Designing a minibinder for retinoic acid receptor responder protein 2

Target, from Episquamata: MKGLLVLCLGLLALADANQSPLQQRALELVLDFFHSRDLVQATFKEQAVTHVTETEFPRGTYVQLEVDLVQTICRKQQRGTQNCRIKPGGRKQKCLACFKFNSSDPQNILDESKRCLSEQNPIFQEVRRKQNQECEAVKEAYEEQRYHIGQFAFLKGRPEE

Starting binder: SKELIMRIAKDAYKRLIEMYYERGGKNAKMLEALIKELKKLIEEGDSDKILQYLMEIDFVLNP

In silico complex, binder last:
Amino acid sequence: MKGLLVLCLGLLALADANQSPLQQRALELVLDFFHSRDLVQATFKEQAVTHVTETEFPRGTYVQLEVDLVQTICRKQQRGTQNCRIKPGGRKQKCLACFKFNSSDPQNILDESKRCLSEQNPIFQEVRRKQNQECEAVKEAYEEQRYHIGQFAFLKGRPEE
Amino acid sequence: SKELIMRIAKDAYKRLIEMYYERGGKNAKMLEALIKELKKLIEEGDSDKILQYLMEIDFVLNP
């Protein structure tokens, strides 16, 4: 009985080894974002999660991911209605995203940043650099500094105003 | 990197103009709108807005 429970927990860990629930939700949010764009007219599917981190903070869980998307033979409106095969020679996209999920209510997103484009776009590295800067702010969203910062900002503003 | 973004934007503008002359019909209206907006952004010189726009039109520029 005890050994079977350990095996079951181990099997559950193996079943979840690639993605946590929040990482899977982050991936779904990225796919929803990508397909919400007007210029996207085909269904894309995840080819690989090329980078993922998950870090717990007092106010929330920070998730950062990079995802390779690949064009399928399906139109955007067919997304989720059938199994869409990868289009040979189809387009590829990279999505860069980060999310901070509320610790008390993981359905609540405290802050986020997400961008998708082709890696062959000459602005890709500038977009990645900007994304990294925004994700640092997302990581720190709503942490304990609010009370302390608010107090100092209030005191500093009063003498001059 | 502002200079790099501006150079890329001007190259993208030229590519959109070339696509416009190569393509007629229903794509012409979309390309005209993209060209007009990109020209406006280049003239304003706001590299952050240019970067955002070049990302938004990625599908047109990088098939």
């Amino acid at each position: 009985m005890k050994g079977l429970l350990v095996l079951c927990l181990g099997l559950l860990a193996l079943a979840d080894a690639n993605q946590s629930p929040l990482q899977q939700r982050a991936l779904e949010l990225v796919l929803d974002f990508f397909h919400s764009r007007d210029l996207v007219q085909a269904t894309f599917k995840e080819q690989a999660v090329t980078h993922v981190t998950e870090t717990e903070f007092p106010r929330g869980t920070y998730v950062q991911l990079e995802v390779d998307l690949v064009q399928t033979i399906c139109r955007k409106q067919q997304r989720g209605t059938q199994n869409c095969r990868i289009k040979p020679g189809g387009r590829k996209q990279k999505c860069l995203a980060c999310f901070k999920f509320n610790s008390s209510d993981p359905q609540n997103i405290l802050d986020e940043s997400k961008r998708c484009l082709s890696e062959q776009n000459p602005i890709f590295q500038e977009v990645r650099r900007k994304q990294n800067q925004e994700c640092e702010a997302v990581k720190e969203a709503y942490e304990e500094q609010r009370y302390h910062i608010g107090q100092f900002a209030f005191l500093k503003g009063r003498p001059e105003e | 990197s502002k200079e790099l973004i501006m150079r890329i934007a001007k190259d993208a503008y030229k590519r959109l103009i070339e696509m416009y002359y190569e393509r007629g019909g229903k794509n012409a209206k979309m390309l005209e709108a993209l060209i007009k907006e990109l020209k406006k952004l280049i003239e304003e010189g706001d590299s952050d807005k240019i970067l955002q726009y070049l990302m938004e039109i990625d599908f047109v520029l990088n098939p």

All structures and binding effects here are predictions from computer-modelled interfaces, not measurements.

1. If the starting binder acquires F59H, which way is binding predicted to move? Result: Downward. Phe59, on the binder's third helix, rests against the target's Leu39, Val40, Phe44 and Arg91, and its backbone hydrogen-bonds to Arg91. Histidine keeps only Val40 and meets Phe34 and Gln93 instead. A smaller, more polar ring probably suits this oily patch poorly. The starting design remains the current lead.

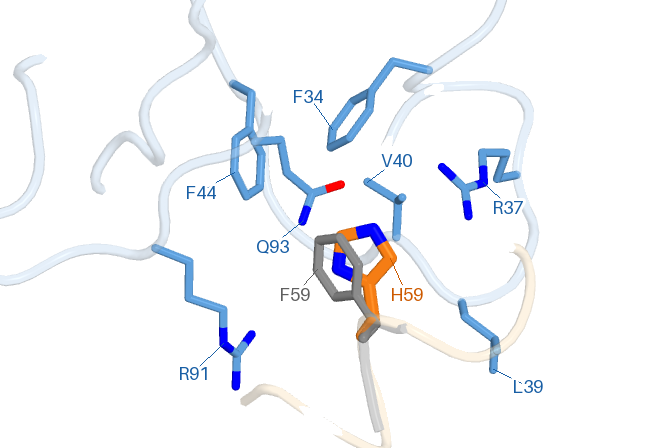
F59H near the target's Leu39, Val40, Phe44 and Arg91, with the old side chain gray, the new one orange and target residues blue. The close-ups each come from a single predicted structure, whose polar contacts are dashed; the description keeps to bonds found in a majority of the models.

2. What does L51E+I57M do to predicted affinity? Result: Lowers it, so the lead stays. Leu51, in the third helix, lies against the target's Ile123, Glu126 and Val127, which glutamate only grazes. Met57 gains a firmer contact with target Leu39, while the binder's Phe59 loses its own. Placing an acid beside Glu126 may be costly, but the two replacements cannot be judged separately.

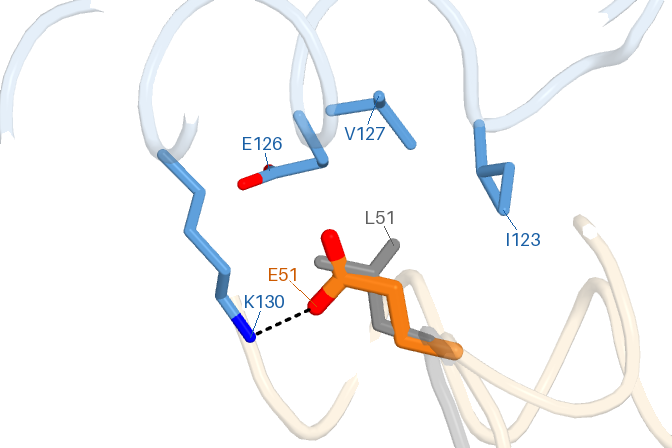
L51E beside the target's Ile123, Glu126, Val127 and Lys130.

3. Does I5V affect how the binder holds the target? Result: It doesn't appear to; predicted binding is about the same. Both side chains only brush the target's Glu126 from the first helix, so the lost carbon seems to matter little. Ile5 stays.

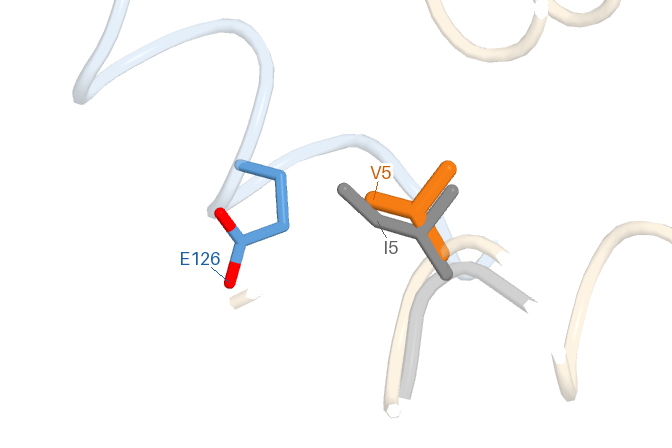
I5V near the target's Glu126.

4. How does L34F alter the modelled interaction? Result: It is enhanced. Leu34, in the second helix, has no stable contact with the target, whereas phenylalanine reaches target Leu39. The binder's Met55 also picks up target Val127. The larger ring plausibly extends the hydrophobic interface. This variant becomes the current lead.

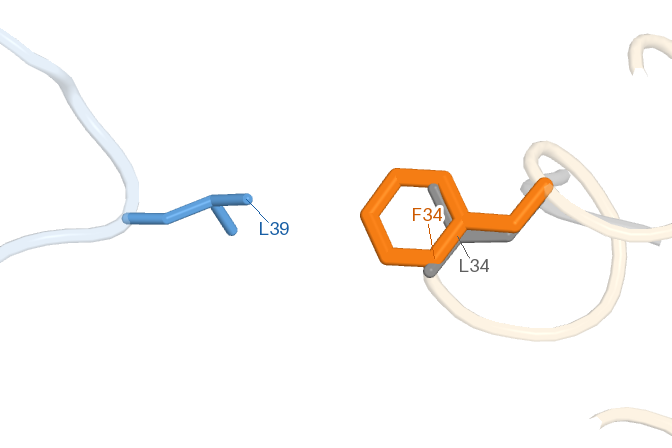
L34F beside the target's Leu39.

5. Would L54R+P63Y be an upgrade for predicted binding? Result: No, a large downgrade, and both are discarded. In the lead, Leu54 sits against the target's Ile123 and the terminal Pro63 skims target Arg91. The variant cannot be placed reliably, so its contacts are unknown. A charge against Ile123 is a plausible problem, though the tyrosine may contribute.

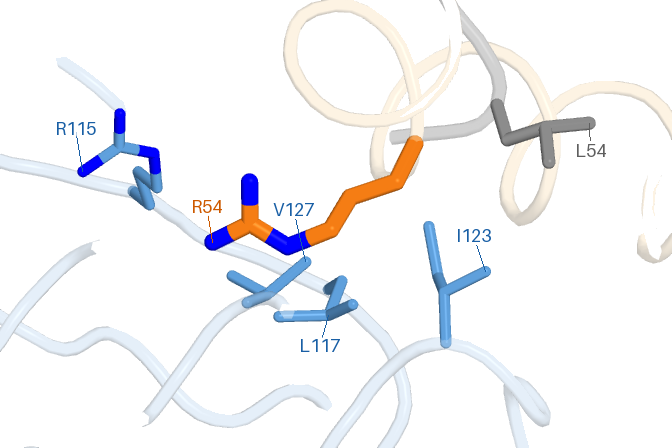
L54R, laid onto the earlier design's pose, with the target's Arg115, Leu117, Ile123 and Val127.

6. What effect does P63D have on computed affinity? Result: Affinity decreases. Aspartate turns proline's faint contact with the target's Arg91 into packing and a salt bridge, and the binder's Leu51 gains target Lys130. These gains do not explain the decline, and they show that a new charge pair need not help. Pro63 stays.

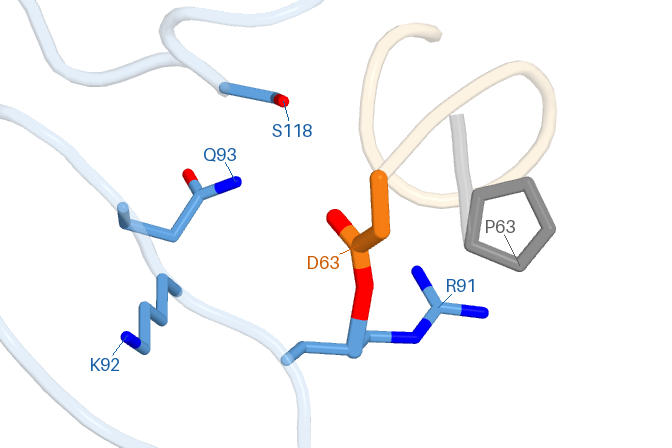
P63D near the target's Arg91, Lys92, Gln93 and Ser118.

7. If the current lead acquires S1K+L54I, where is binding expected to go? Result: Sharply downward. Lysine loses the light touch that the N-terminal serine has on the target's Glu126. Ile54 still meets target Ile123, and the binder's Asn62 gains target Ser118. So little changes that the contacts leave the drop unexplained. Position 54 may need leucine's shape, but neither replacement is isolated, and neither is kept.

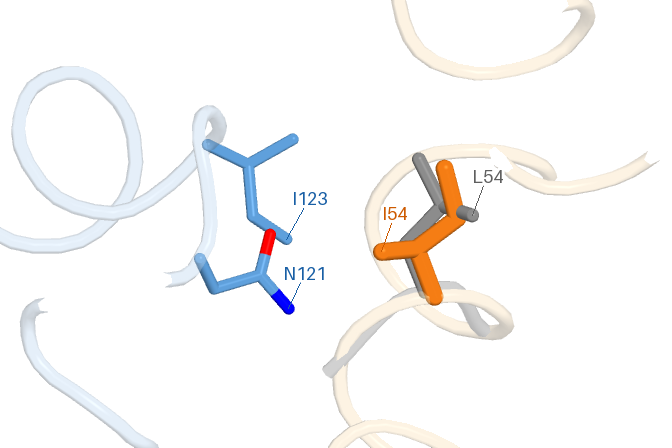
L54I beside the target's Asn121 and Ile123.

8. What does L51F do to modelled affinity? Result: Lowers it. Phenylalanine keeps leucine's contacts with the target's Ile123, Glu126 and Val127 and adds Lys130. No contact is lost, so one can only infer that a bulky, rigid ring fits awkwardly against this target helix. The lead is unchanged.

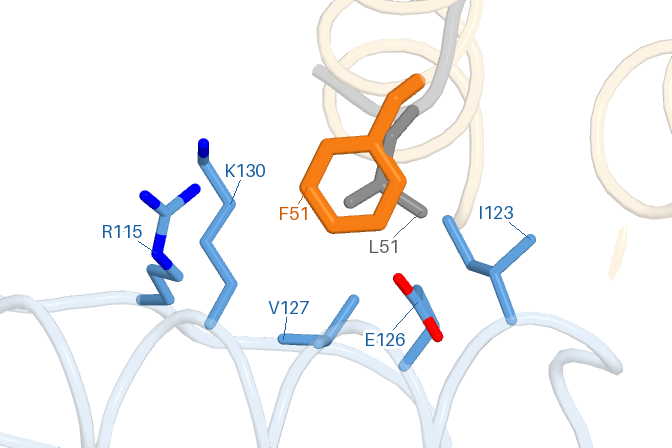
L51F among the target's Arg115, Ile123, Glu126, Val127 and Lys130.

9. Does D58M+N62T affect binding? Result: It seems to: predicted binding weakens greatly, with no dependable bound structure. In the lead, the third helix's Asp58 hydrogen-bonds to the target's Gln93, Asn121 and the backbone of Ser118, while Asn62 leans on Asn121. Methionine cannot supply that polar network, which is the likeliest cause, although N62T may share the blame. Both are dropped.

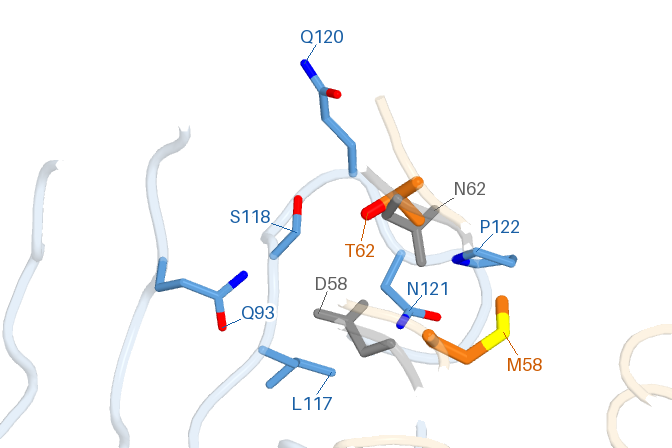
D58M+N62T near the target's Gln93, Leu117, Ser118, Asn121 and Pro122.

10. How does I8A alter the computed interaction? Result: It is essentially unaltered. Ile8, in the first helix, presses on the target's Pro122 and Ile123, which alanine hardly reaches. The binder's Asn62 gains target Ser118. Either that compensates or the packing at position 8 contributes little. The lead keeps isoleucine.

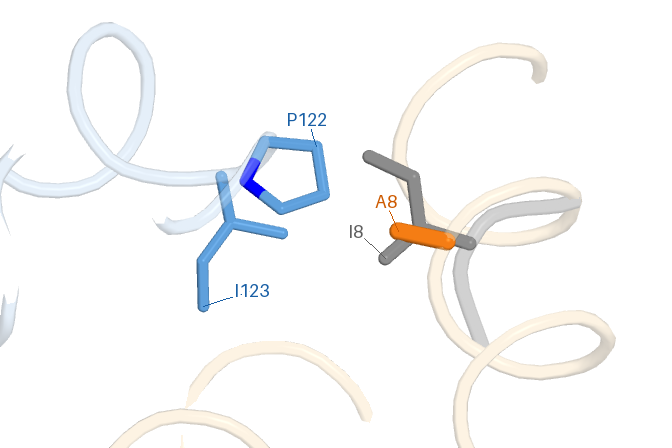
I8A beside the target's Pro122 and Ile123.

11. Would L4I be an upgrade? Result: No, the prediction is more of a wash. Leucine and isoleucine alike make only glancing contact with the target's Glu126, suggesting that branching matters little at this edge of the first helix. Leu4 stays.

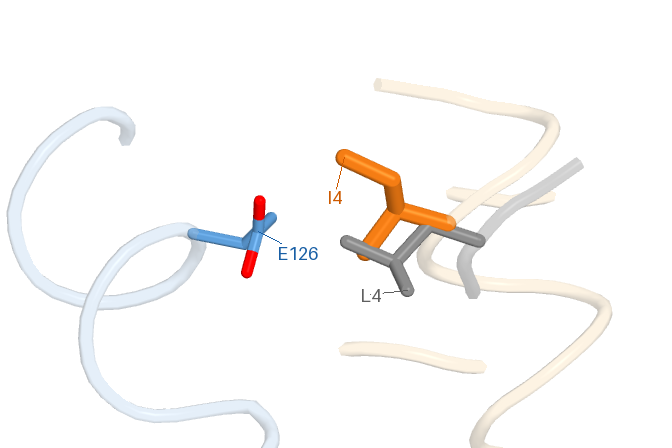
L4I near the target's Glu126.

12. What effect does M55I have on predicted affinity? Result: Affinity increases. Like methionine, isoleucine lies against the target's Arg115 and Val127 from the third helix and makes a backbone hydrogen bond to Arg37. The gains appear elsewhere: binder Ile5 meets target Ile123, and binder Leu51 meets target Lys130. The compact, branched side chain may let the helices settle closer. This is now the current lead.

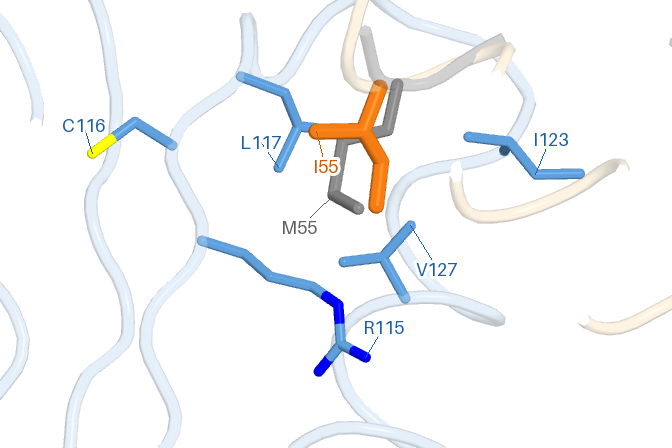
M55I among the target's Arg115, Leu117, Ile123 and Val127.

13. With I8M in the lead, which way is binding predicted to move? Result: Downward. Methionine still contacts the target's Pro122 and Ile123, but the binder's Ile5 loses Ile123. Since alanine was tolerated here, the longer side chain may be crowding the site. Ile8 is retained.

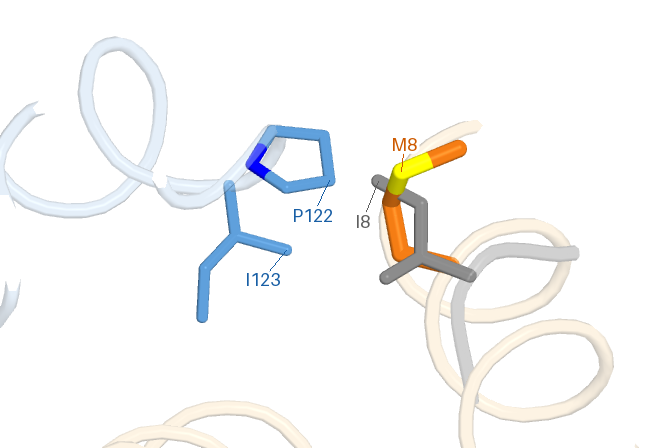
I8M beside the target's Pro122 and Ile123.

14. What does L51M+N62Y do to computed affinity? Result: Raises it. Met51 gives up the target's Ile123 but keeps Glu126, Val127 and Lys130. Tyr62, in the binder's C-terminal tail, keeps asparagine's contact with target Asn121 and adds Pro122. Flexible methionine may adapt where phenylalanine did not, and aromatic rings often stack well on proline, but the credit cannot be divided. Both enter the current lead.

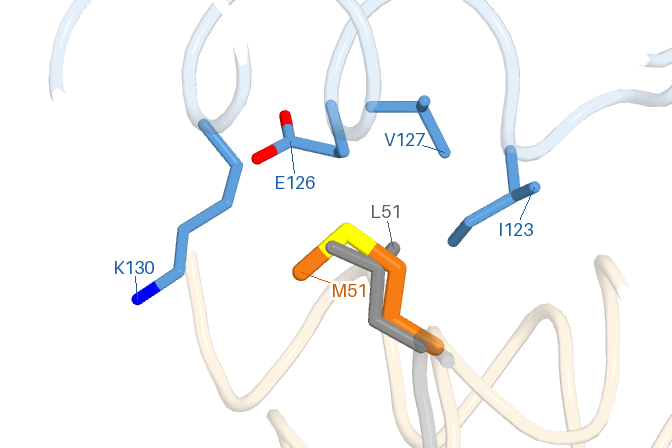
L51M beside the target's Ile123, Glu126, Val127 and Lys130.

15. Does R23A affect binding? Result: It doesn't appear to in the prediction. Neither arginine nor alanine at this first-helix position makes lasting contact with the target, which probably explains the indifference. Arg23 stays.

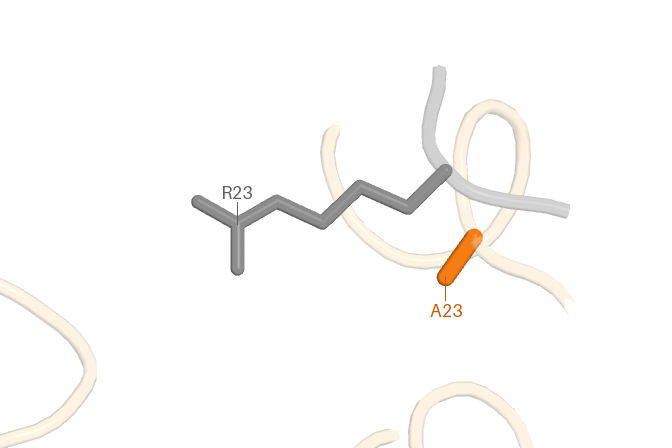
R23A, with no target residue close enough to be drawn.

16. How does L4I alter the modelled interaction in the current lead? Result: It again leaves it about the same. Leu4 now rests more fully on the target's Glu126, and isoleucine does likewise, so the two still seem interchangeable. The lead keeps leucine.

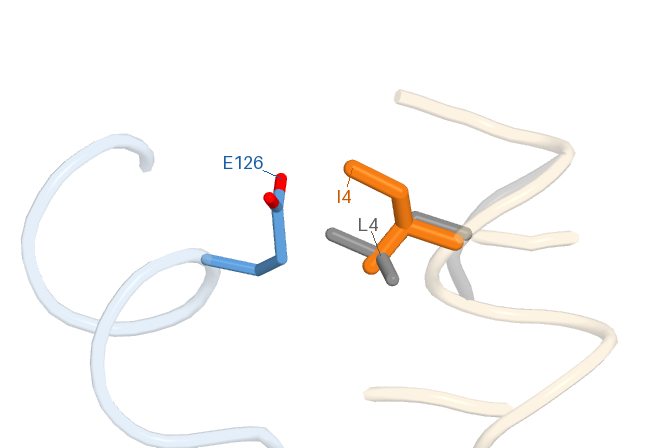
L4I against the target's Glu126.

The best design is variant 14, carrying L34F+L51M+M55I+N62Y. It has a confidently modelled interface and is predicted to bind far better than the starting design.

Final binder: SKELIMRIAKDAYKRLIEMYYERGGKNAKMLEAFIKELKKLIEEGDSDKIMQYLIEIDFVLYP

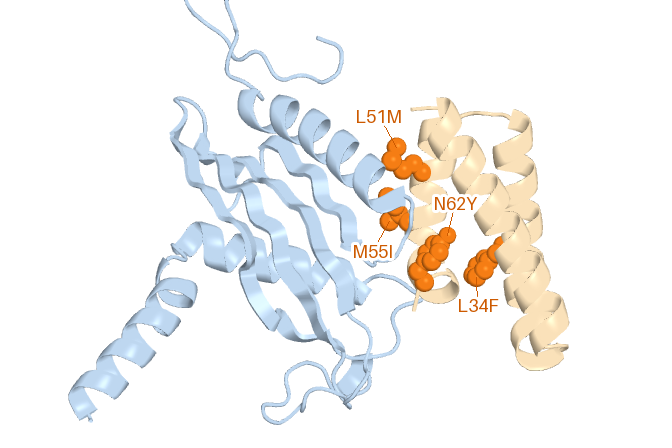
The final complex, with the target pale blue, the binder pale orange and the side chains that differ from the start as orange spheres.

What does this target want from a binder? The predictions favor an interface carried by the third helix, with hydrophobic side chains around a polar anchor. That anchor is Asp58, hydrogen-bonded to the target's Gln93, Ser118 and Asn121. Next to it, Phe59 covers target Leu39, Val40 and Phe44, while binder Val60 and Phe34 add packing on Leu39. Along the target helix from Ile123 to Lys130, the favored binder residues are aliphatic or flexible: leucine at 54, isoleucine at 55, and leucine or methionine at 51, with Asp48 forming a salt bridge to Lys130. Tyrosine at 62 covers target Asn121 and Pro122, though its predicted benefit was seen only together with Met51.

The predictions argue against histidine at 59, phenylalanine at 51, methionine at 8 and aspartate at 63. On the less certain evidence of paired replacements, they also discourage an acid at 51 and replacing Leu54 or Asp58. Conservative changes at 4 and 5, and alanine at 8 or 23, are expected to make little difference.